Target, an SRPBCC domain-containing protein from Chloroflexota: MEKIGIERDIWIDAPQERVWDAITDPVQIGKWFAPGVTFKTSGEGVGTRLYVEDPETGAELYTQIVEVYTPPHELITRTVAEPPEIPYTTTWKLASENGGTRLTLIHAGYEADPADVRKEKMQQNGTGFTAMMENIKAHIEGYELPTPGGF

Starting minibinder: QEFEIDVSSGGPAEIAQQMIEYLAELRRKIREARENGEEPSEELLEQAKELKRLIRQFLQHPGFDVEDFLNQ

Structure prediction before any mutation:
């Protein structure tokens, strides 16, 4: 089946290493994605988990498993999913550009969505990913978040 | 006693926090039943399972209309 995904990119006035830290450090992820939600990681590199922690038990509520880890260039994660949930992949690509970083996000797996909901889900998530990447840029560059209530 | 999700007072991150707090409460009830030698009700187990699924859906879809999501 052909992969169907959403692709967005943004330029960030920072070196790749700072952009890499912002998308891999769970403390930073919490700041730009979901202030007040606790993100944790099991380590670094392929096979590690980035997750939201259940404060009662310490269990993983929402987990992404690292499948590709090439700092500071490329990160690919897959969402842990229980059927009928879809294990979407998230690809981050970082490239030097004009003294800063071009950050590209690819979110894929929508071929598994029922056709009658796929278009609207992708439109909503595409808008959300655009706003999310604007928060990442603002966080790294030291500006107020355009979407301070997160996602 | 029931947690309420307040969609009018904050953004999606605050809603996610409320959902996580509610799940923590359901899991405390499950744990307490088992510590007392009891089996948690099927309704409680299903409620916790469904809420965990909703939290995952909410966090991985940053474009969800919050009110539409919560009404599903």
């Amino acid at each position: 089946m052909e992969k169907i995904g959403i692709e967005r990119d943004i330029w960030i006035d920072a070196p790749q290493e700072r952009v890499w830290d912002a998308i891999t450090d769970p403390v930073q992820i919490g700041k730009w994605f979901a202030p007040g939600v606790t993100f944790k990681t099991s380590g670094e590199g392929v096979g590690t988990r980035l997750y939201v922690e259940d404060p009662e038990t310490g269990a993983e509520l929402y987990t992404q498993i690292v499948e590709v880890y090439t700092p500071p260039h490329e990160l690919i994660t897959r969402t842990v999913a229980e059927p009928p949930e879809i294990p979407y992949t998230t690809t981050w690509k970082l490239a030097s550009e004009n003294g800063g970083t071009r950050l590209t996000l690819i979110h894929a797996g929508y071929e598994a969505d029922p056709a009658d909901v796929r278009k609207e889900k992708m439109q909503q998530n595409g808008t959300g990913f655009t706003a999310m990447m604007e928060n990442i840029k603002a966080h790294i560059e030291g500006y107020e978040l355009p979407t301070p209530g997160g996602f | 006693q029931e947690f309420e999700i307040d969609v009018s007072s904050g953004g999606p991150a605050e809603i996610a926090q409320q959902m996580i707090e509610y799940l923590a409460e359901l899991r405390r009830k499950i744990r307490e039943a088992r510590e007392n030698g009891e089996e948690p009700s099927e309704e409680l187990l299903e409620q916790a399972k469904e809420l965990k699924r909703l939290i995952r859906q909410f966090l991985q879809h940053p474009g969800f209309d919050v009110e539409d999501f919560l009404n599903q």

All structures and effects described here are computed predictions, and none has been confirmed by experiment.

## Mutant 1: F64W

The starting design is the first template. Its loop residue F64, which only grazes target Q124 and N125, becomes tryptophan. Predicted affinity is essentially unchanged, and the template stays. W64 rests against Q124, and binder F58 and L59 reach target F151, but binder P62 loses F151 and other packing loosens. The gains and losses may cancel.

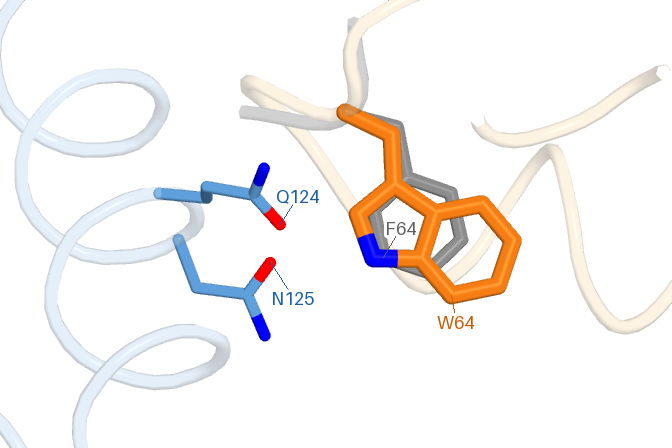
F64W near target Q124 and N125, with the old side chain in gray, the new one in orange and target residues in blue. Each close-up shows one of several predicted models, with close polar atoms joined by dashes; the text follows the consensus of the predictions, so the two can differ.

## Mutant 2: I20Y, R56Y, F64I

Binder I20, in helix 1, packs against target V37, P55 and L61. R56, in helix 2, lies against target L61 and Y62 and forms salt bridges with E82 and E85, while F64 is peripheral. Together the swaps are predicted to impair binding severely, and they are dropped. No reliable pose emerges. Tyrosine may be too bulky at 20 and cannot replace the charge at 56, but the effects are not separable.

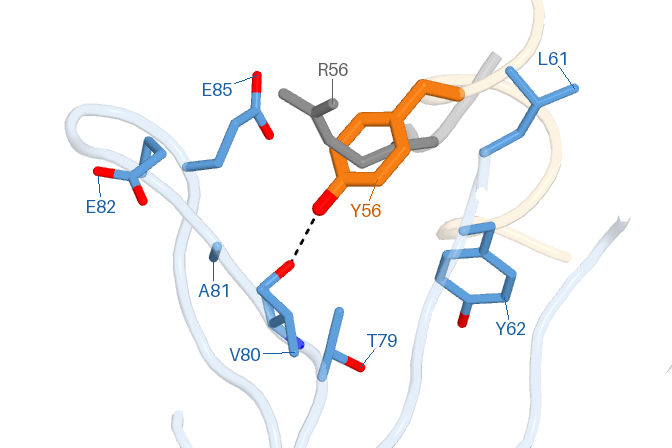
R56Y with target L61, Y62, E82, E85 and nearby residues.

## Mutant 3: G11S, Q60L, G63Q

The binder's loop glycines lightly touch the target, G11 at G149 and G63 at Q124, N125 and G128. Q60, in helix 2, packs against target Y62 and Y88. The predicted effect is negative, so the template stands. L60 keeps both tyrosines, S11 meets G149, and Q63 meets Q124 and G128. However, binder R56 loses its salt bridge to target E82 while gaining a hydrogen bond to the V80 backbone. Replacing flexible glycines may strain the loops, though no single swap can be blamed.

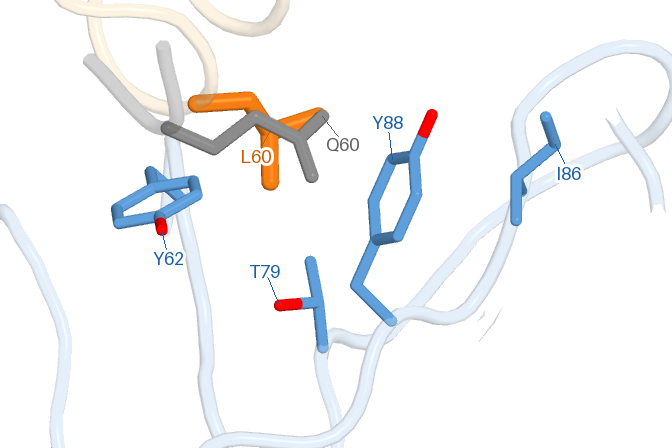
Q60L among target Y62, T79, I86 and Y88.

## Mutant 4: L23E, Q60L

Binder L23, in helix 1, rests on target L61, and Q60 again starts against target Y62 and Y88. Predicted affinity is much lower, and neither swap is kept. The complex has no trustworthy pose. Since mutant 3 still docks with Q60L, suspicion falls on L23E, which would put a negative charge against a leucine and near the acidic target D54.

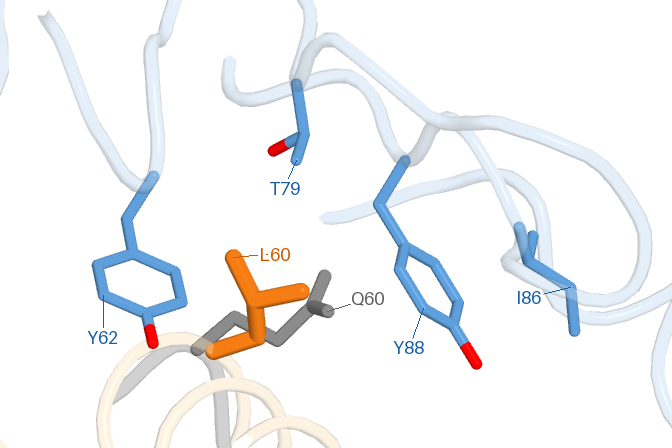
Q60L beside target Y62, T79, I86 and Y88.

## Mutant 5: A24R

Binder A24, in helix 1, just brushes target D54, P55 and E56. Arginine here is predicted to impair binding, so alanine stays. R24 packs against E56 without forming a salt bridge. At the start of the helix, binder A13 loses target P35, and its backbone hydrogen bond moves from target G149 to F151. The long side chain may be nudging the helix out of place.

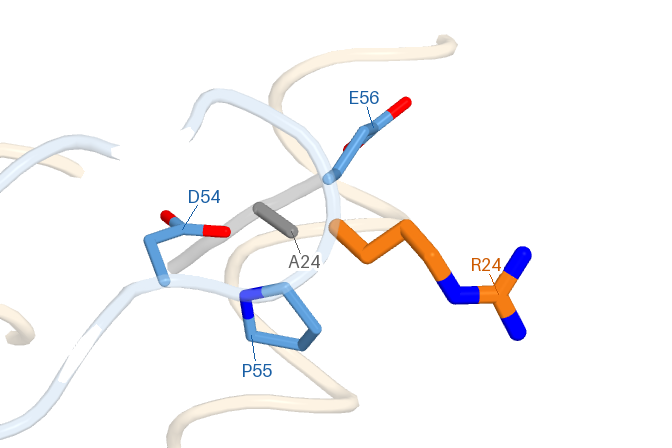
A24R facing target D54, P55 and E56.

## Mutant 6: I20Q, L23Y

These binder residues lie a helical turn apart and share target L61, with I20 also covering V37 and P55. The predicted effect is strongly negative, and the template is retained. The mutant cannot be placed with confidence. A polar amide at 20 and a large ring at 23 could each suit this nonpolar patch poorly.

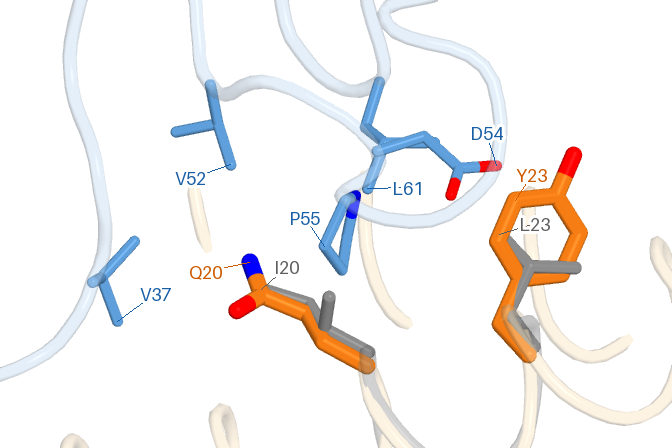
I20Q and L23Y laid onto the template's pose, with target V37, V52, D54, P55 and L61.

## Mutant 7: Q17D

Binder Q17, in helix 1, hydrogen bonds to the backbone of target P35 and packs against G36. With aspartate, predicted affinity is lower, and the swap is discarded. D17 only skims G36 and V37. It is probably too short to cover this loop, and its negative charge is a poor partner for backbone carbonyls.

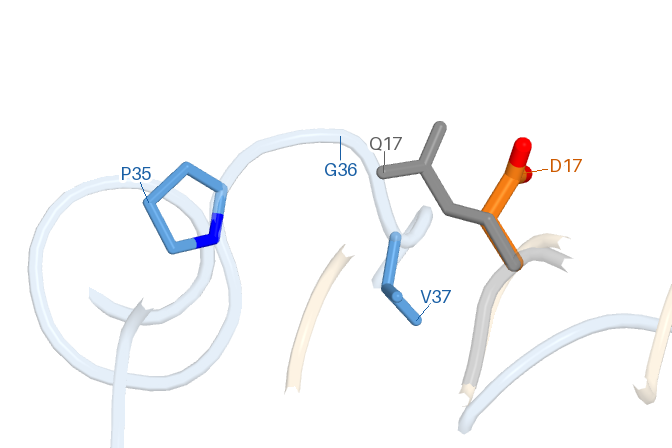
Q17D next to target P35, G36 and V37.

## Mutant 8: I20V, R31K

Both helix 1 swaps are conservative. Binder I20 contacts target V37, P55 and L61, and R31 forms a salt bridge with target E56. The pair is predicted to impair binding greatly and is not carried forward. V20 keeps P55 and L61 but loses V37, and K31 finds no stable partner. Preserving hydrophobicity and charge seems insufficient when reach is reduced, although either swap could dominate.

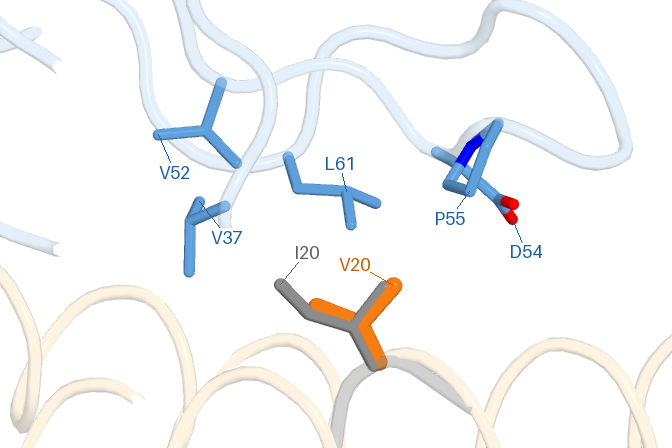
I20V among target V37, V52, D54, P55 and L61.

## Mutant 9: R53F, L59E, P62A

In binder helix 2, R53 grazes target E85, and L59 packs against target V52 and Y62. In the following loop, P62 sits on target G128, F129 and F151. Predicted affinity is far lower, leaving the template in place. No dependable pose is found. A buried charge at 59 and the loss of proline's rigid ring at 62 are plausible causes, but neither is tested alone.

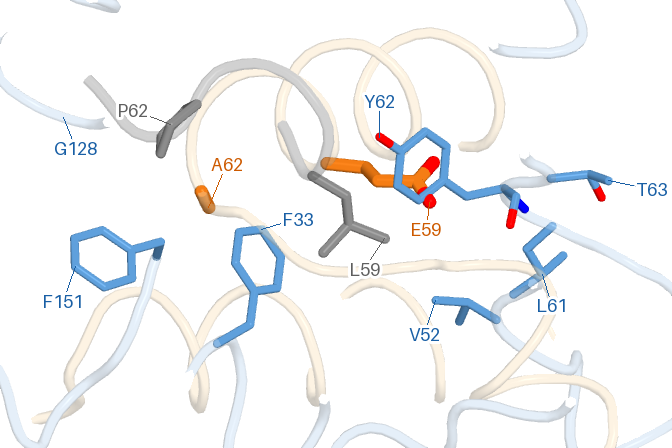
P62A and L59E laid onto the template's pose, with target residues including V52, Y62, G128 and F151.

## Mutant 10: R27H, H61N

Binder R27, in helix 1, forms a salt bridge with target D54. Loop residue H61 packs against target Y88 and N125 and hydrogen bonds to N125. The predicted effect is positive, and this mutant becomes the template. H27 hydrogen bonds to D54 and rests on target T57, while N61 keeps its hold on N125 but leaves Y88. Binder A24 now meets target P55, and Q17 shifts its hydrogen bond to the target G36 backbone. Shorter polar side chains may let the binder sit more snugly, though the credit cannot be divided.

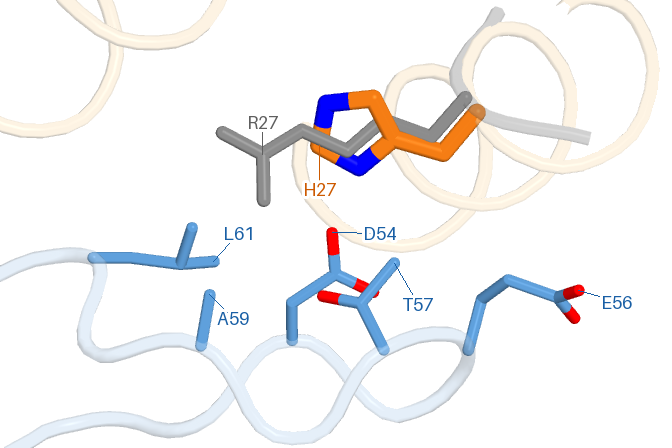
R27H with target D54, E56, T57, A59 and L61.

## Mutant 11: I5V

I5 lies in the binder's N-terminal loop and has no lasting contact with the target. The predicted effect is neutral, and the template keeps isoleucine. V5 also stays clear of the target, which likely explains the indifference. Binder P62 regains target F151, without evident benefit.

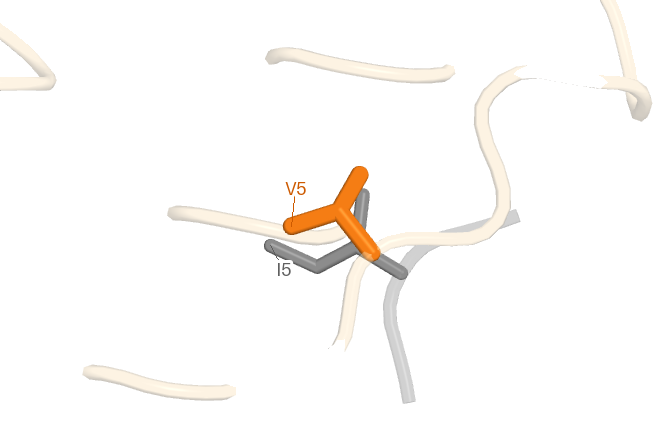
I5V, with no target residue close enough to be drawn.

## Mutant 12: A13G, Q17L, L23R

All three swaps fall in binder helix 1. A13 packs against target A34 and P35 and shares a backbone hydrogen bond with G149. Q17 packs against and hydrogen bonds to target G36, and L23 touches target L61. Predicted affinity is lower, so none is kept. G13 retains the backbone bond but loses the packing, and L17 touches G36 and V37 without a hydrogen bond. R23 stays on L61 and pairs with target D54, while binder H27 loses its bond to D54. The new salt bridge may merely displace an existing interaction, and glycine may weaken the helix.

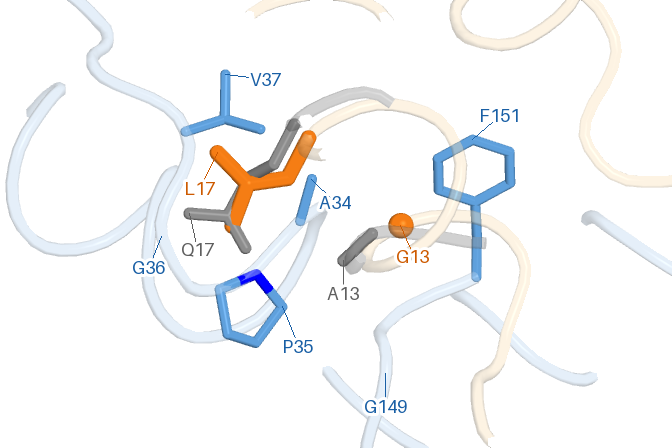
A13G and Q17L with target A34, P35, G36, V37, G149 and F151.

## Mutant 13: L23V

Binder L23, resting on target L61, is shortened to valine. This is predicted to improve binding, and the mutant takes over as template. V23 still touches L61, and new packing appears between binder I20 and target V52, binder I55 and target L61, and binder Q60 and target T79. Binder Q17 loses its hydrogen bond, which is apparently dispensable here. A compact nonpolar residue probably lets both helices settle around L61, consistent with the poorer predictions for mutants carrying glutamate, tyrosine or arginine at 23.

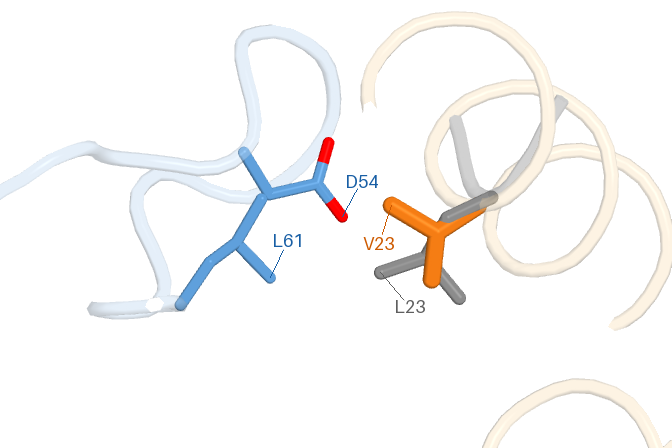
L23V beside target D54 and L61.

## Mutant 14: E4D, E50L, F58M

Binder E4, in the N-terminal loop, and E50, in helix 2, make no steady contact with the target. F58, also in helix 2, packs against target F151. Predicted affinity is higher, and all three swaps enter the template. D4 and L50 remain off the interface, and M58 only brushes target F33 and F151. Binder L59 trades target F151 for V52. These contacts do not clearly explain the gain, and no swap is isolated.

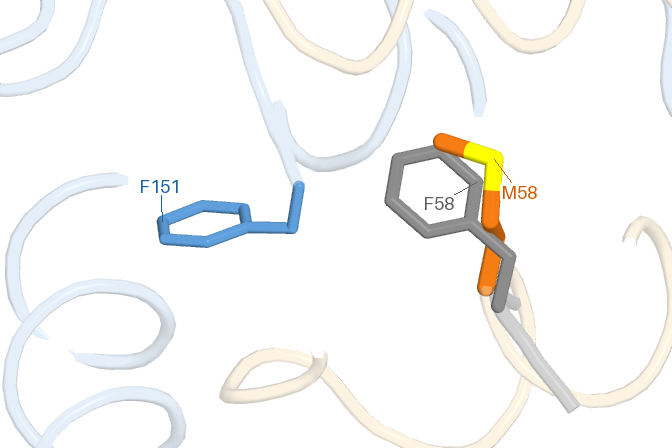
F58M next to target F151.

## Mutant 15: I20A

In the current template, binder I20 packs against target V37, V52 and L61. Alanine has a large negative predicted effect, so isoleucine stays. A20 scarcely reaches L61, and the loss spreads: binder V23 leaves target L61, and binder L59 leaves target V52. Isoleucine appears to fill the center of a hydrophobic cluster, in keeping with the sharp predicted drops whenever tyrosine, glutamine or valine replaces it alongside other swaps.

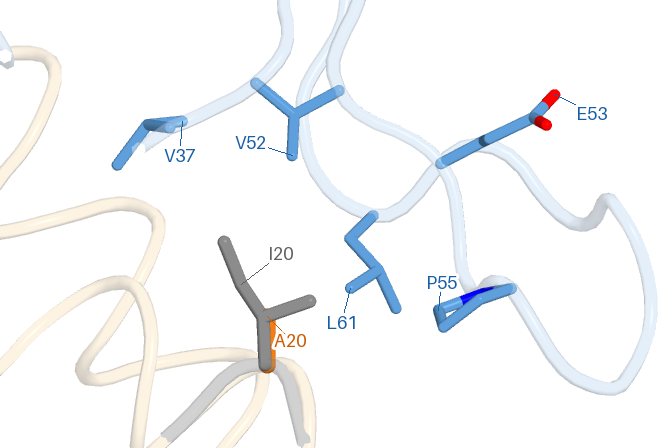
I20A among target V37, V52, E53, P55 and L61.

## Mutant 16: E42P, K49R, Q57E

E42, K49 and Q57 all belong to binder helix 2, and none holds a stable contact with the target. Predicted affinity is about the same, and the template is unchanged. The new side chains do not engage the target either, probably because these positions lie outside the binding face.

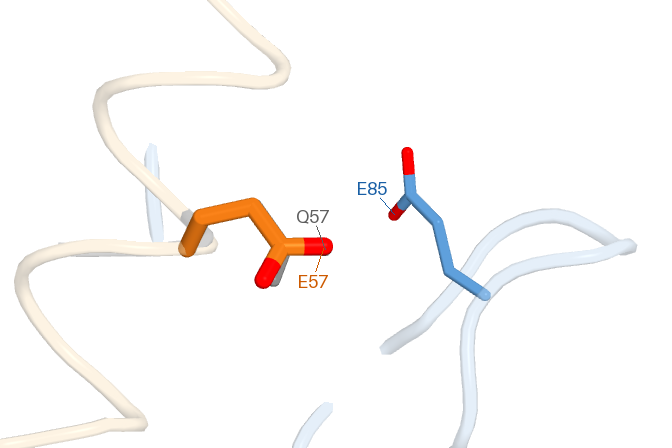
Q57E in the vicinity of target E85.

## What the target wants

The best design is mutant 14, carrying E4D, L23V, R27H, E50L, F58M and H61N. Its predicted affinity is much higher than that of the starting design, and its interface is modelled with confidence.

Final sequence: QEFDIDVSSGGPAEIAQQMIEYVAELHRKIREARENGEEPSEELLEQAKLLKRLIRQMLQNPGFDVEDFLNQ

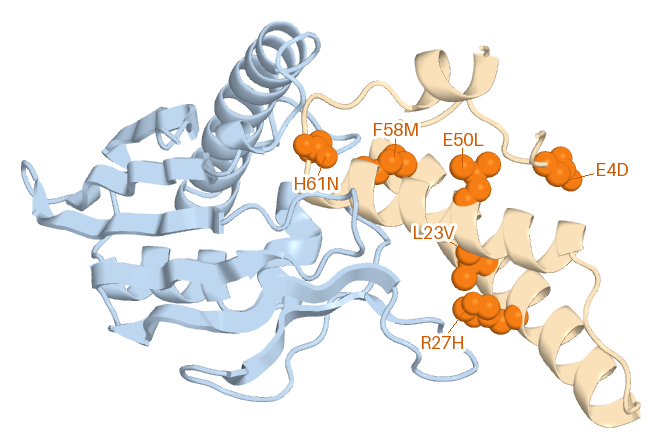
The final complex, with the target in pale blue, the binder in pale orange and side chains that differ from the start as orange spheres.

The predictions favor a closely fitted hydrophobic core over target V37, V52, L61 and Y62. On the binder, this means isoleucine at 20, a compact valine at 23 and leucine at 59. The evidence is most direct at 20 and 23, where single swaps were tested.

Around the core, the favored design meets the target's acidic residues with polar or positive side chains. Binder H27 hydrogen bonds to target D54, R28 and R31 pair with E56, and R56 pairs with E82 and E85. Binder Q60 hydrogen bonds to target T79, while N61 and the G63 backbone bond to N125. Small or rigid binder residues suit the close approaches: A13 at target A34, P35 and G149, A24 at P55, and prolines 12 and 62 at F151. Many of these preferences rest on combined swaps or on the modelled contacts alone.

The predictions argue against shrinking binder position 20, putting arginine at 24 or placing aspartate at 17. Less directly, they disfavor charged or bulky aromatic residues in the core and the loss of arginine at 31 or 56. Swaps away from the interface, at 5, 42, 49 and 57, make little predicted difference.